A tryptophan on a β-strand is the most distinctive residue at this site on the target, a DUF1918 domain-containing protein from Micrococcaceae. Leucines and charged residues lie nearby. The binder is a nanobody, numbered sequentially along its chain. Every structure and verdict here comes from computation, not from measured affinities.

Target: MEAQRVSTGQLRIGDHIEAWHRGKLFHRGRVTDVVPALELFWILDARTGTRKLLDPEALEIRHVEDPAQPLNRLSPA

Starting nanobody: QVQLVESGGGLVQPGGSLRLSCAASGFTLSNYIVAWFRQAPGKEREGVSWLSSKTDATTYVDSVKDRFTISRHNANNTVYLQMNMLKPEDTAIYYCAASKSARRLVTGIPADYWGQGTQVTVSS

Predicted starting complex, target first:
């Protein structure tokens, strides 16, 4: 068992992630873009409401469940 | 001496254009990832565009996407930021920065090289 580490190839738009470094949470948000040529990706930071550009080599990226998504049976049709 | 120097700022009306230059001396800029940052009055400094050292791949914050274009011109050791359709909210001091590490240009840690900044003012 080991901490999950992801590359830009393992990130998809819409993923909910946390970025950690040395046991400290630095960012949390949803992936909005991936820039493979720079090995970087964008999130919409949940705390600030702004996009942050992150380096998955510098931070430990963890996929997380959307905490506001229980089961959503659905939206009204 | 080793330095980055920005130029091309000024006063422009909304909807106008400016082209900023980031010229390197004392080192070869094409070996570096280059980014433009800006700091508006009363706001935190923010990165606006990034250019890869290898493939010229680029990325931009949403507020400038489709209006700003970063490009590299190796023959004169310069990176440009073409700014079109300027808005009052683009008013800021613009800085270029270069690093061999993308991390330093995305985390706000001081880059290997920073310019002194050039003022852009968008006002009627």
């Amino acid at each position: 068992m080991e901490a999950q580490r992801v590359s830009t190839g393992q990130l998809r738009i819409g993923d909910h992630i946390e970025a950690w470094h040395r046991g400290k949470l630095f960012h949390r948000g949803r992936v909005t873009d991936v820039v493979p040529a720079l090995e970087l990706f964008w999130i919409l930071d949940a705390r600030t409401g702004t996009r942050k550009l992150l380096d998955p080599e510098a931070l430990e990226i963890r996929h997380v469940e959307d905490p506001a998504q229980p089961l959503n049976r659905l939206s009204p049709a | 001496q080793v330095q980055l120097v920005e130029s091309g700022g000024g006063l422009v009306q909304p909807g106008g254009s400016l082209r900023l230059s980031c010229a390197a001396s004392g080192f070869t800029l094409s070996n570096y990832i280059v980014a433009w940052f800006r700091q508006a009055p009363g706001k935190e400094r923010e990165g606006v565009s990034w250019l890869s050292s290898k493939t010229d791949a680029t990325t931009y914050v949403d507020s400038v996407k489709d209006r700003f274009t970063i490009s590299r011109h190796n023959a004169n050791n310069t990176v440009y930021l073409q700014m079109n359709m300027l808005k009052p909210e683009d008013t800021a001091i613009y800085y270029c920065a270069a690093s061999k590490s993308a991390r330093r240009l995305v985390t706000g840690i001081p880059a290997d090289y920073w310019g002194q900044g050039t003022q852009v003012t968008v006002s009627s």

At the start, the binder's CDR2 residues W50 and T59 rest against that tryptophan, target W42. CDR3 covers target L40 and L53, and framework D62 forms a salt bridge with target R51. Each variant changes the incumbent, the best binder so far, and is compared with it.

## Variant 1

Can I order T55I with T59L without worrying about losing binding?

Prediction: No, binding likely drops.

In CDR2, T55 only grazes target A37, while T59 sits against target V35 and W42 and hydrogen-bonds to W42. Leucine cannot make that bond, which may matter, but the variant has no reliable pose to inspect. The starting design remains the incumbent.

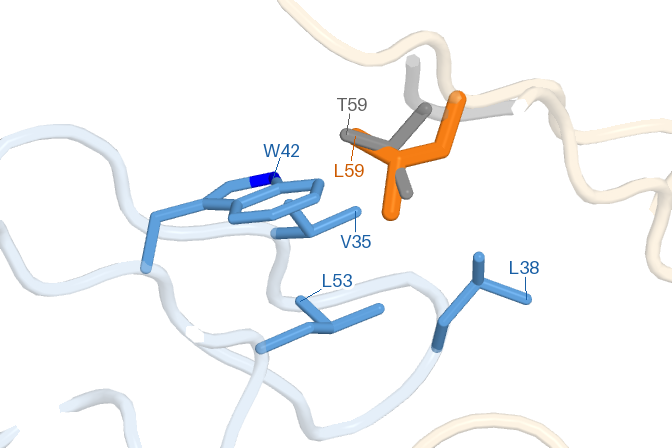
T59L beside target V35, L38, W42 and L53, with the old side chain gray, the new one orange and target residues blue. Only one of the repeated predictions is pictured each time, with dashes for its possible hydrogen bonds; a bond that most other predictions lack is treated as absent in the text.

## Variant 2

Is this binder improved by S52A with K54N?

Prediction: It appears so.

Binder S52 touches target L38, and A52 reaches both A37 and L38. Shedding a hydroxyl plausibly suits these nonpolar helix residues. Binder position 54, also in CDR2, makes no lasting contact either way, though it could contribute indirectly. Both changes carry forward.

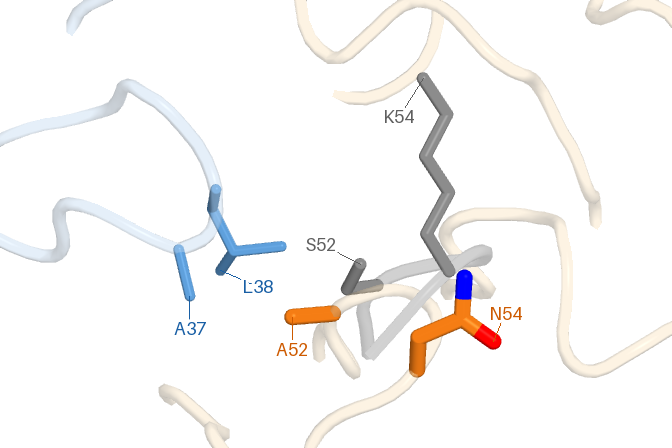
S52A and K54N with target A37 and L38.

## Variant 3

Is the S101T, V106L variant predicted to bind the target more strongly?

Prediction: Yes, it appears to bind more strongly.

In CDR3, V106 lies against target L40 and L53. The longer leucine keeps both and adds target L54 and D55, suggesting a fuller fit on this largely hydrophobic patch. Binder position 101 has no consistent contact before or after. The pair, never separated, joins the incumbent.

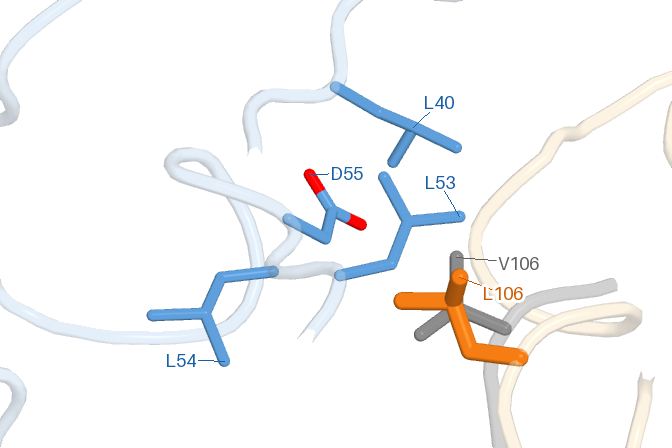
V106L with target L40, L53, L54 and D55.

## Variant 4

Is A57L with T59R favourable or unfavourable for binding?

Prediction: Strongly unfavourable.

Binder A57, in CDR2, just brushes target A37. Arginine at 59 puts a long, charged side chain where threonine fits against target V35 and W42. Crowding is possible at either position, but no dependable pose emerges. Neither change is kept.

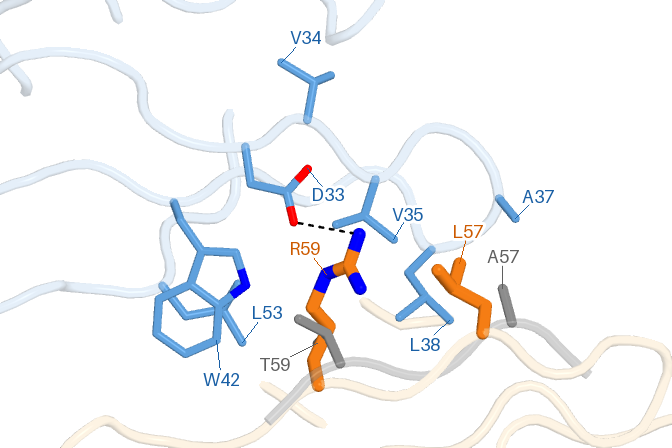
T59R and A57L near target V35, A37, L38 and W42.

## Variant 5

Is I33A with A102P likely to be harmful to binding?

Prediction: No, likely beneficial.

Shrinking CDR1 residue 33 leaves it scarcely touching target L38, while CDR3 residue 102 switches from target L40 to L38. Binder W50 also gains L38, and binder R103 gains a backbone-to-backbone hydrogen bond with L38 and a salt bridge with target E39. Proline may stiffen the loop in a useful shape, and alanine may make room. This becomes the incumbent.

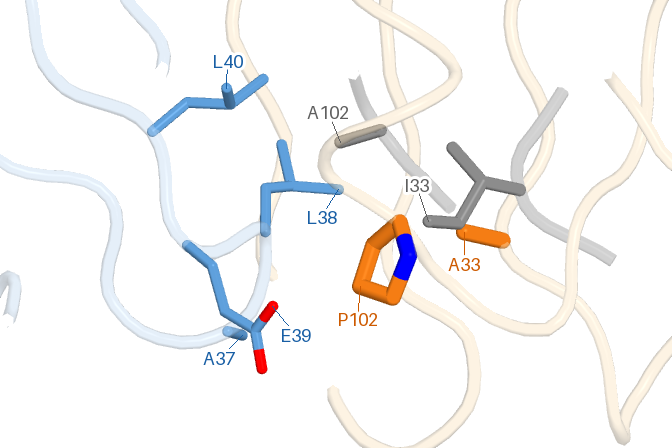
A102P and I33A with target A37, L38, E39 and L40.

## Variant 6

Would T59I with P102V help or hurt the interaction with the target?

Prediction: Hurt, and badly.

Isoleucine branches like threonine but lacks the hydroxyl to bond with target W42. Valine removes the proline ring that lies against target L38. Either loss could matter, and the model cannot place this variant with confidence. The incumbent stands.

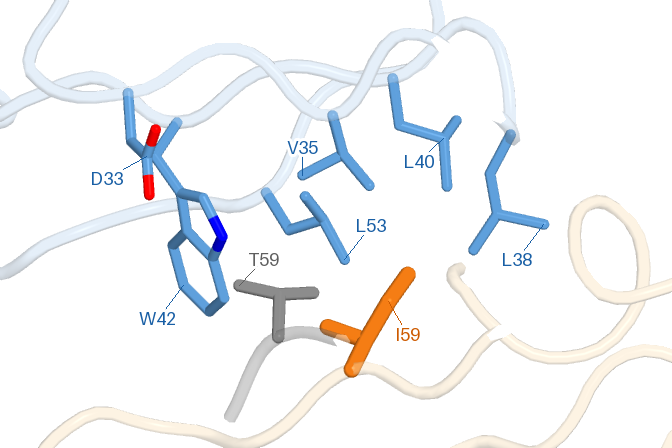
T59I near target V35, L38, W42 and L53.

## Variant 7

Can I order T59L with P102L without worrying about losing binding?

Prediction: No, binding likely drops sharply.

The binder again gives up the hydroxyl facing target W42 and the ring facing target L38, and again no trustworthy pose results. Extra hydrophobic bulk seems a poor substitute for at least one of them. Both changes are discarded.

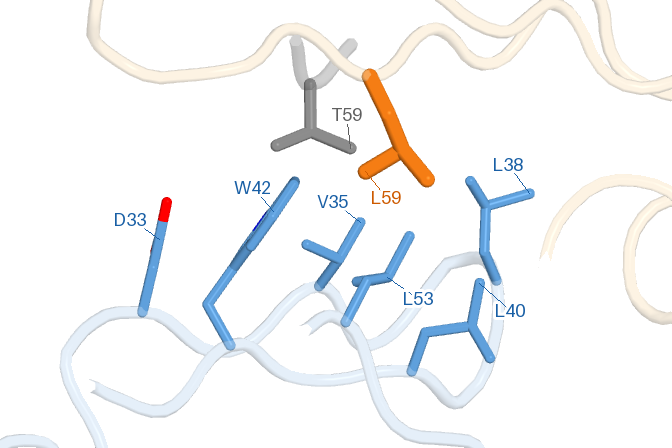
T59L near target V35, L38, L40 and W42.

## Variant 8

Is this binder improved by W50F with T59H?

Prediction: It appears not; binding worsens greatly.

In the incumbent, W50 spans target L38 and L53, and phenylalanine offers less surface to do so. Histidine can hydrogen-bond, but its ring may not fit threonine's place beside target V35 and W42. With the pose uncertain, both explanations are tentative. The incumbent stays.

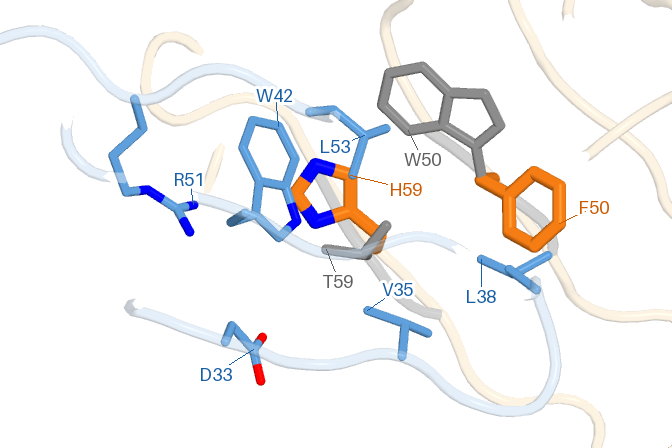
T59H and W50F near target V35, L38, W42 and L53, with the variant laid onto the earlier design's pose.

## Variant 9

Is the S99G, P102A variant predicted to bind the target more strongly?

Prediction: No, it appears to bind more weakly.

CDR3 position 99 makes no sustained contact as either residue. A102 still touches target L38, and binder T59 gains that contact too. However, binder R103 loses its backbone bond to L38 and its contact with target L40, and binder L106 loses target L54. Adding glycine while removing proline may loosen the loop. Neither change survives.

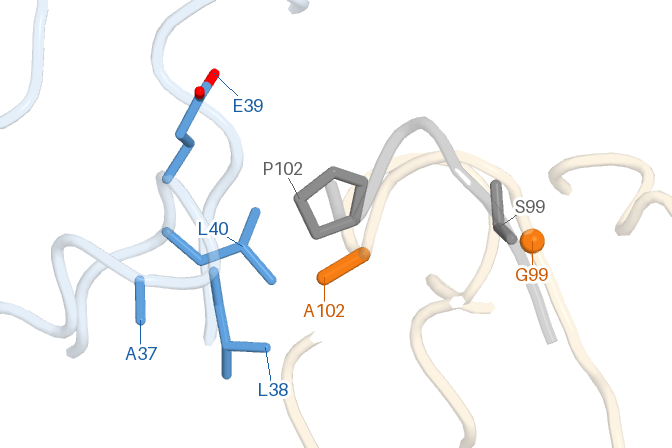
P102A and S99G with target A37, L38, E39 and L40.

## Variant 10

Is R103N with P110G favourable or unfavourable for binding?

Prediction: Favourable.

Binder R103 forms salt bridges with target E39 and D55. Asparagine trades these for hydrogen bonds to target D55 and E57, keeping the backbone bond to L38 and contact with E39 and L40. A compact amide may fit this acidic edge better than a long, flexible cation. CDR3 position 110 has no stable contact either way but could affect loop shape. Both changes enter the incumbent.

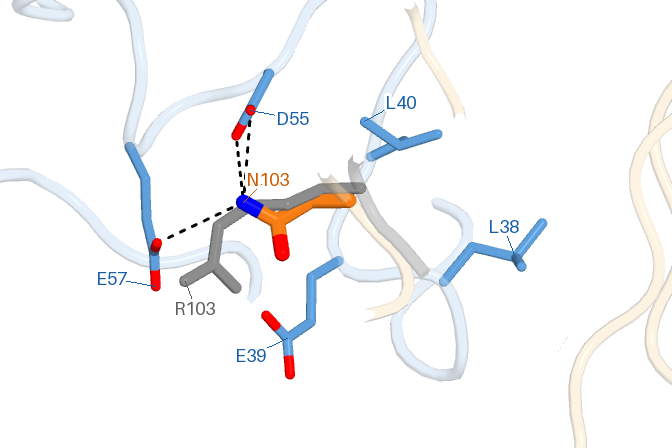
R103N with target L38, E39, L40, D55 and E57.

## Variant 11

Is W50L with N103R likely to be harmful to binding?

Prediction: Yes, likely very harmful.

The pose shifts. Binder L50 touches target L40 and L53 but not L38, and R103 forms salt bridges with target D55 and E57 but lacks the backbone bond to L38. Binder A52 and P102 also leave the target helix. New contacts from binder E44 and R45 to target K52 apparently cannot compensate. The incumbent holds.

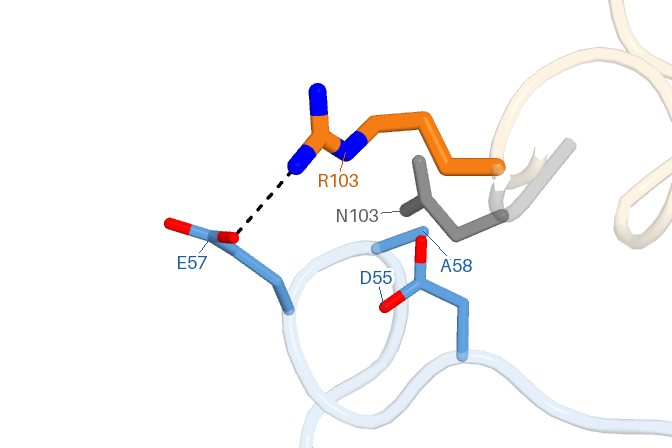
N103R with target D55, E57 and A58, with the old binder laid onto the new pose.

## Variant 12

Would P102E with N103H help or hurt the interaction with the target?

Prediction: Hurt considerably.

Binder E102 keeps proline's contacts with target L38 and E39 but brings a negative charge beside E39, where repulsion is plausible. H103 touches only target D55 and E57, with none of asparagine's hydrogen bonds. The pair is dropped.

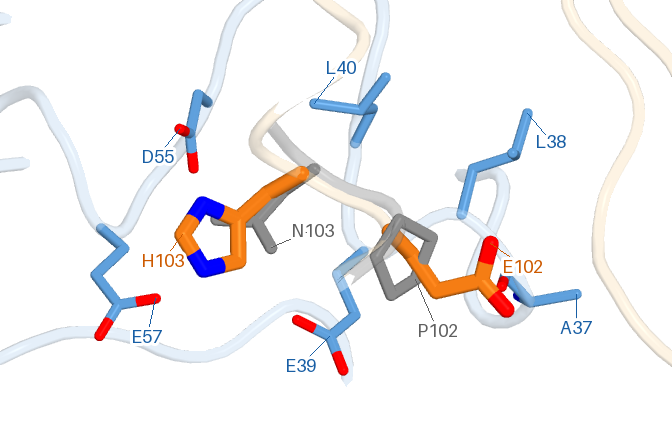
N103H and P102E with target L38, E39, D55 and E57.

## Variant 13

Can I order L51E with L106Y without worrying about losing binding?

Prediction: No, binding likely drops.

Binder Y106 keeps leucine's contacts and adds target A58, and binder W50 gains target W42, so the contacts do not explain the decline. CDR2 position 51 hardly touches target L38 either way, though a charge there might unsettle the nanobody itself. The incumbent is unchanged.

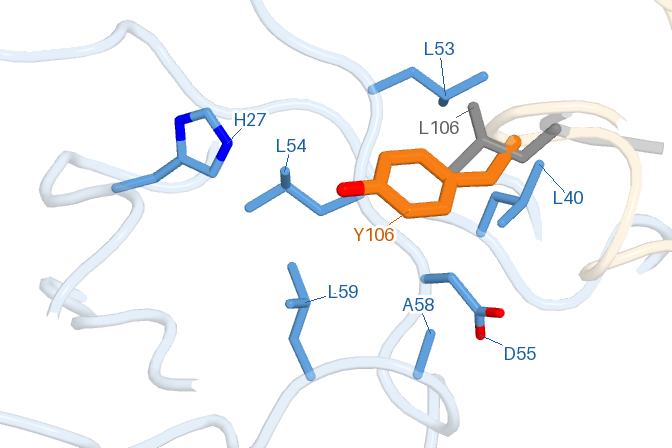
L106Y with target L40, L53, L54, D55 and A58.

## Variant 14

Is this binder improved by P102I with N103R?

Prediction: It appears not; binding worsens a great deal.

Binder I102 touches target L38 and L40 rather than L38 and E39. R103 forms salt bridges with target E39 and D55, but the backbone bond to L38 disappears. In CDR2, W50 and A52 lose L38 while A57 and T59 pick it up, suggesting a poorer seating on the helix. Neither change carries forward.

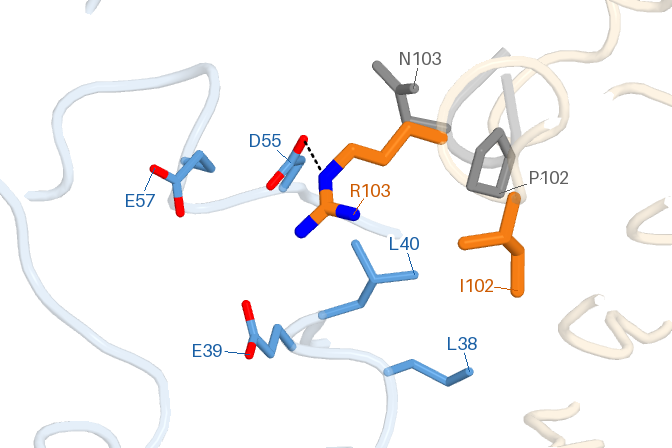
N103R and P102I with target L38, E39, L40 and D55, with the old binder laid onto the new pose.

## Variant 15

Is the L51A, N103L variant predicted to bind the target more strongly?

Prediction: No, it appears to bind much more weakly.

Binder position 51 still only skims target L38. Leucine at 103 is close to asparagine in size but offers target D55 and E57 no hydrogen bonds, a likely cost. The backbone bond to L38 also goes, and binder P102 loses target E39. The incumbent remains.

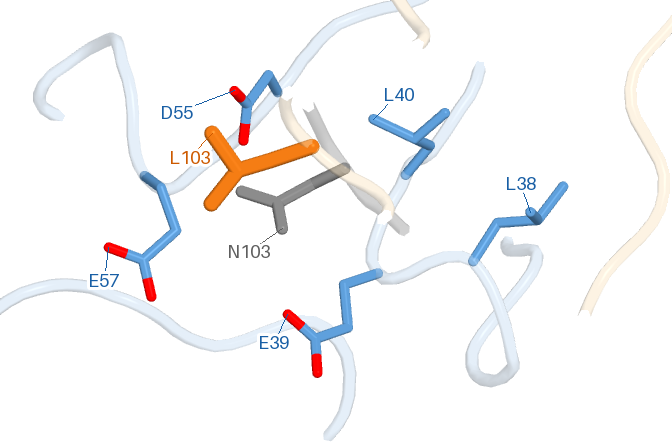
N103L with target L38, E39, L40, D55 and E57.

## Variant 16

Is A52L with L106W favourable or unfavourable for binding?

Prediction: Very unfavourable.

Both changes enlarge residues already in contact: binder A52 against target A37 and L38, and binder L106 against target L40 and L53 to D55. Either could overfill its space, though no credible pose is available to check. Both are set aside.

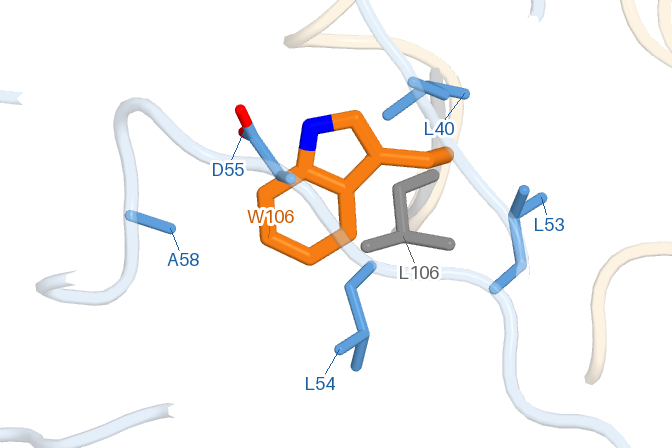
L106W near target L40, L53, L54 and D55, with the variant laid onto the earlier design's pose.

## What the target wants

The best design is variant 10, which carries I33A, S52A, K54N, S101T, A102P, R103N, V106L and P110G. It has a confidently modelled interface and is predicted to bind far better than the start.

Final nanobody: QVQLVESGGGLVQPGGSLRLSCAASGFTLSNYAVAWFRQAPGKEREGVSWLASNTDATTYVDSVKDRFTISRHNANNTVYLQMNMLKPEDTAIYYCAASKTPNRLLTGIGADYWGQGTQVTVSS

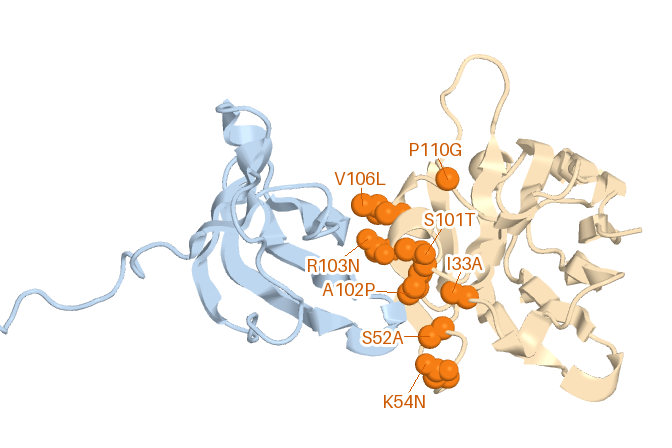
The final complex, with the target pale blue, the binder pale orange and side chains that differ from the start as orange spheres.

Because changes always come in pairs, preferences at single positions are inferences. In CDR2, the predictions favour a broad tryptophan at 50 across target L38 and L53, a small alanine at 52 against target A37 and L38, and threonine at 59, hydrogen-bonded to target W42. Every variant that replaces T59 lacks a reliable pose. Framework D62 retains its salt bridge with target R51, although no variant tests it.

In CDR3, they favour proline at 102 against target L38 and E39, a compact polar asparagine at 103 bonding to target D55 and E57, and a medium-sized hydrophobic leucine at 106 over target L40, L53 and L54. The backbone bond from binder 103 to target L38 appears central, since every variant seen to lose it fares worse.

The predictions argue against extra bulk at binder 52, 59 and 106, smaller side chains at 50, and replacing P102 or N103, even when the replacement adds salt bridges to the target's acidic edge.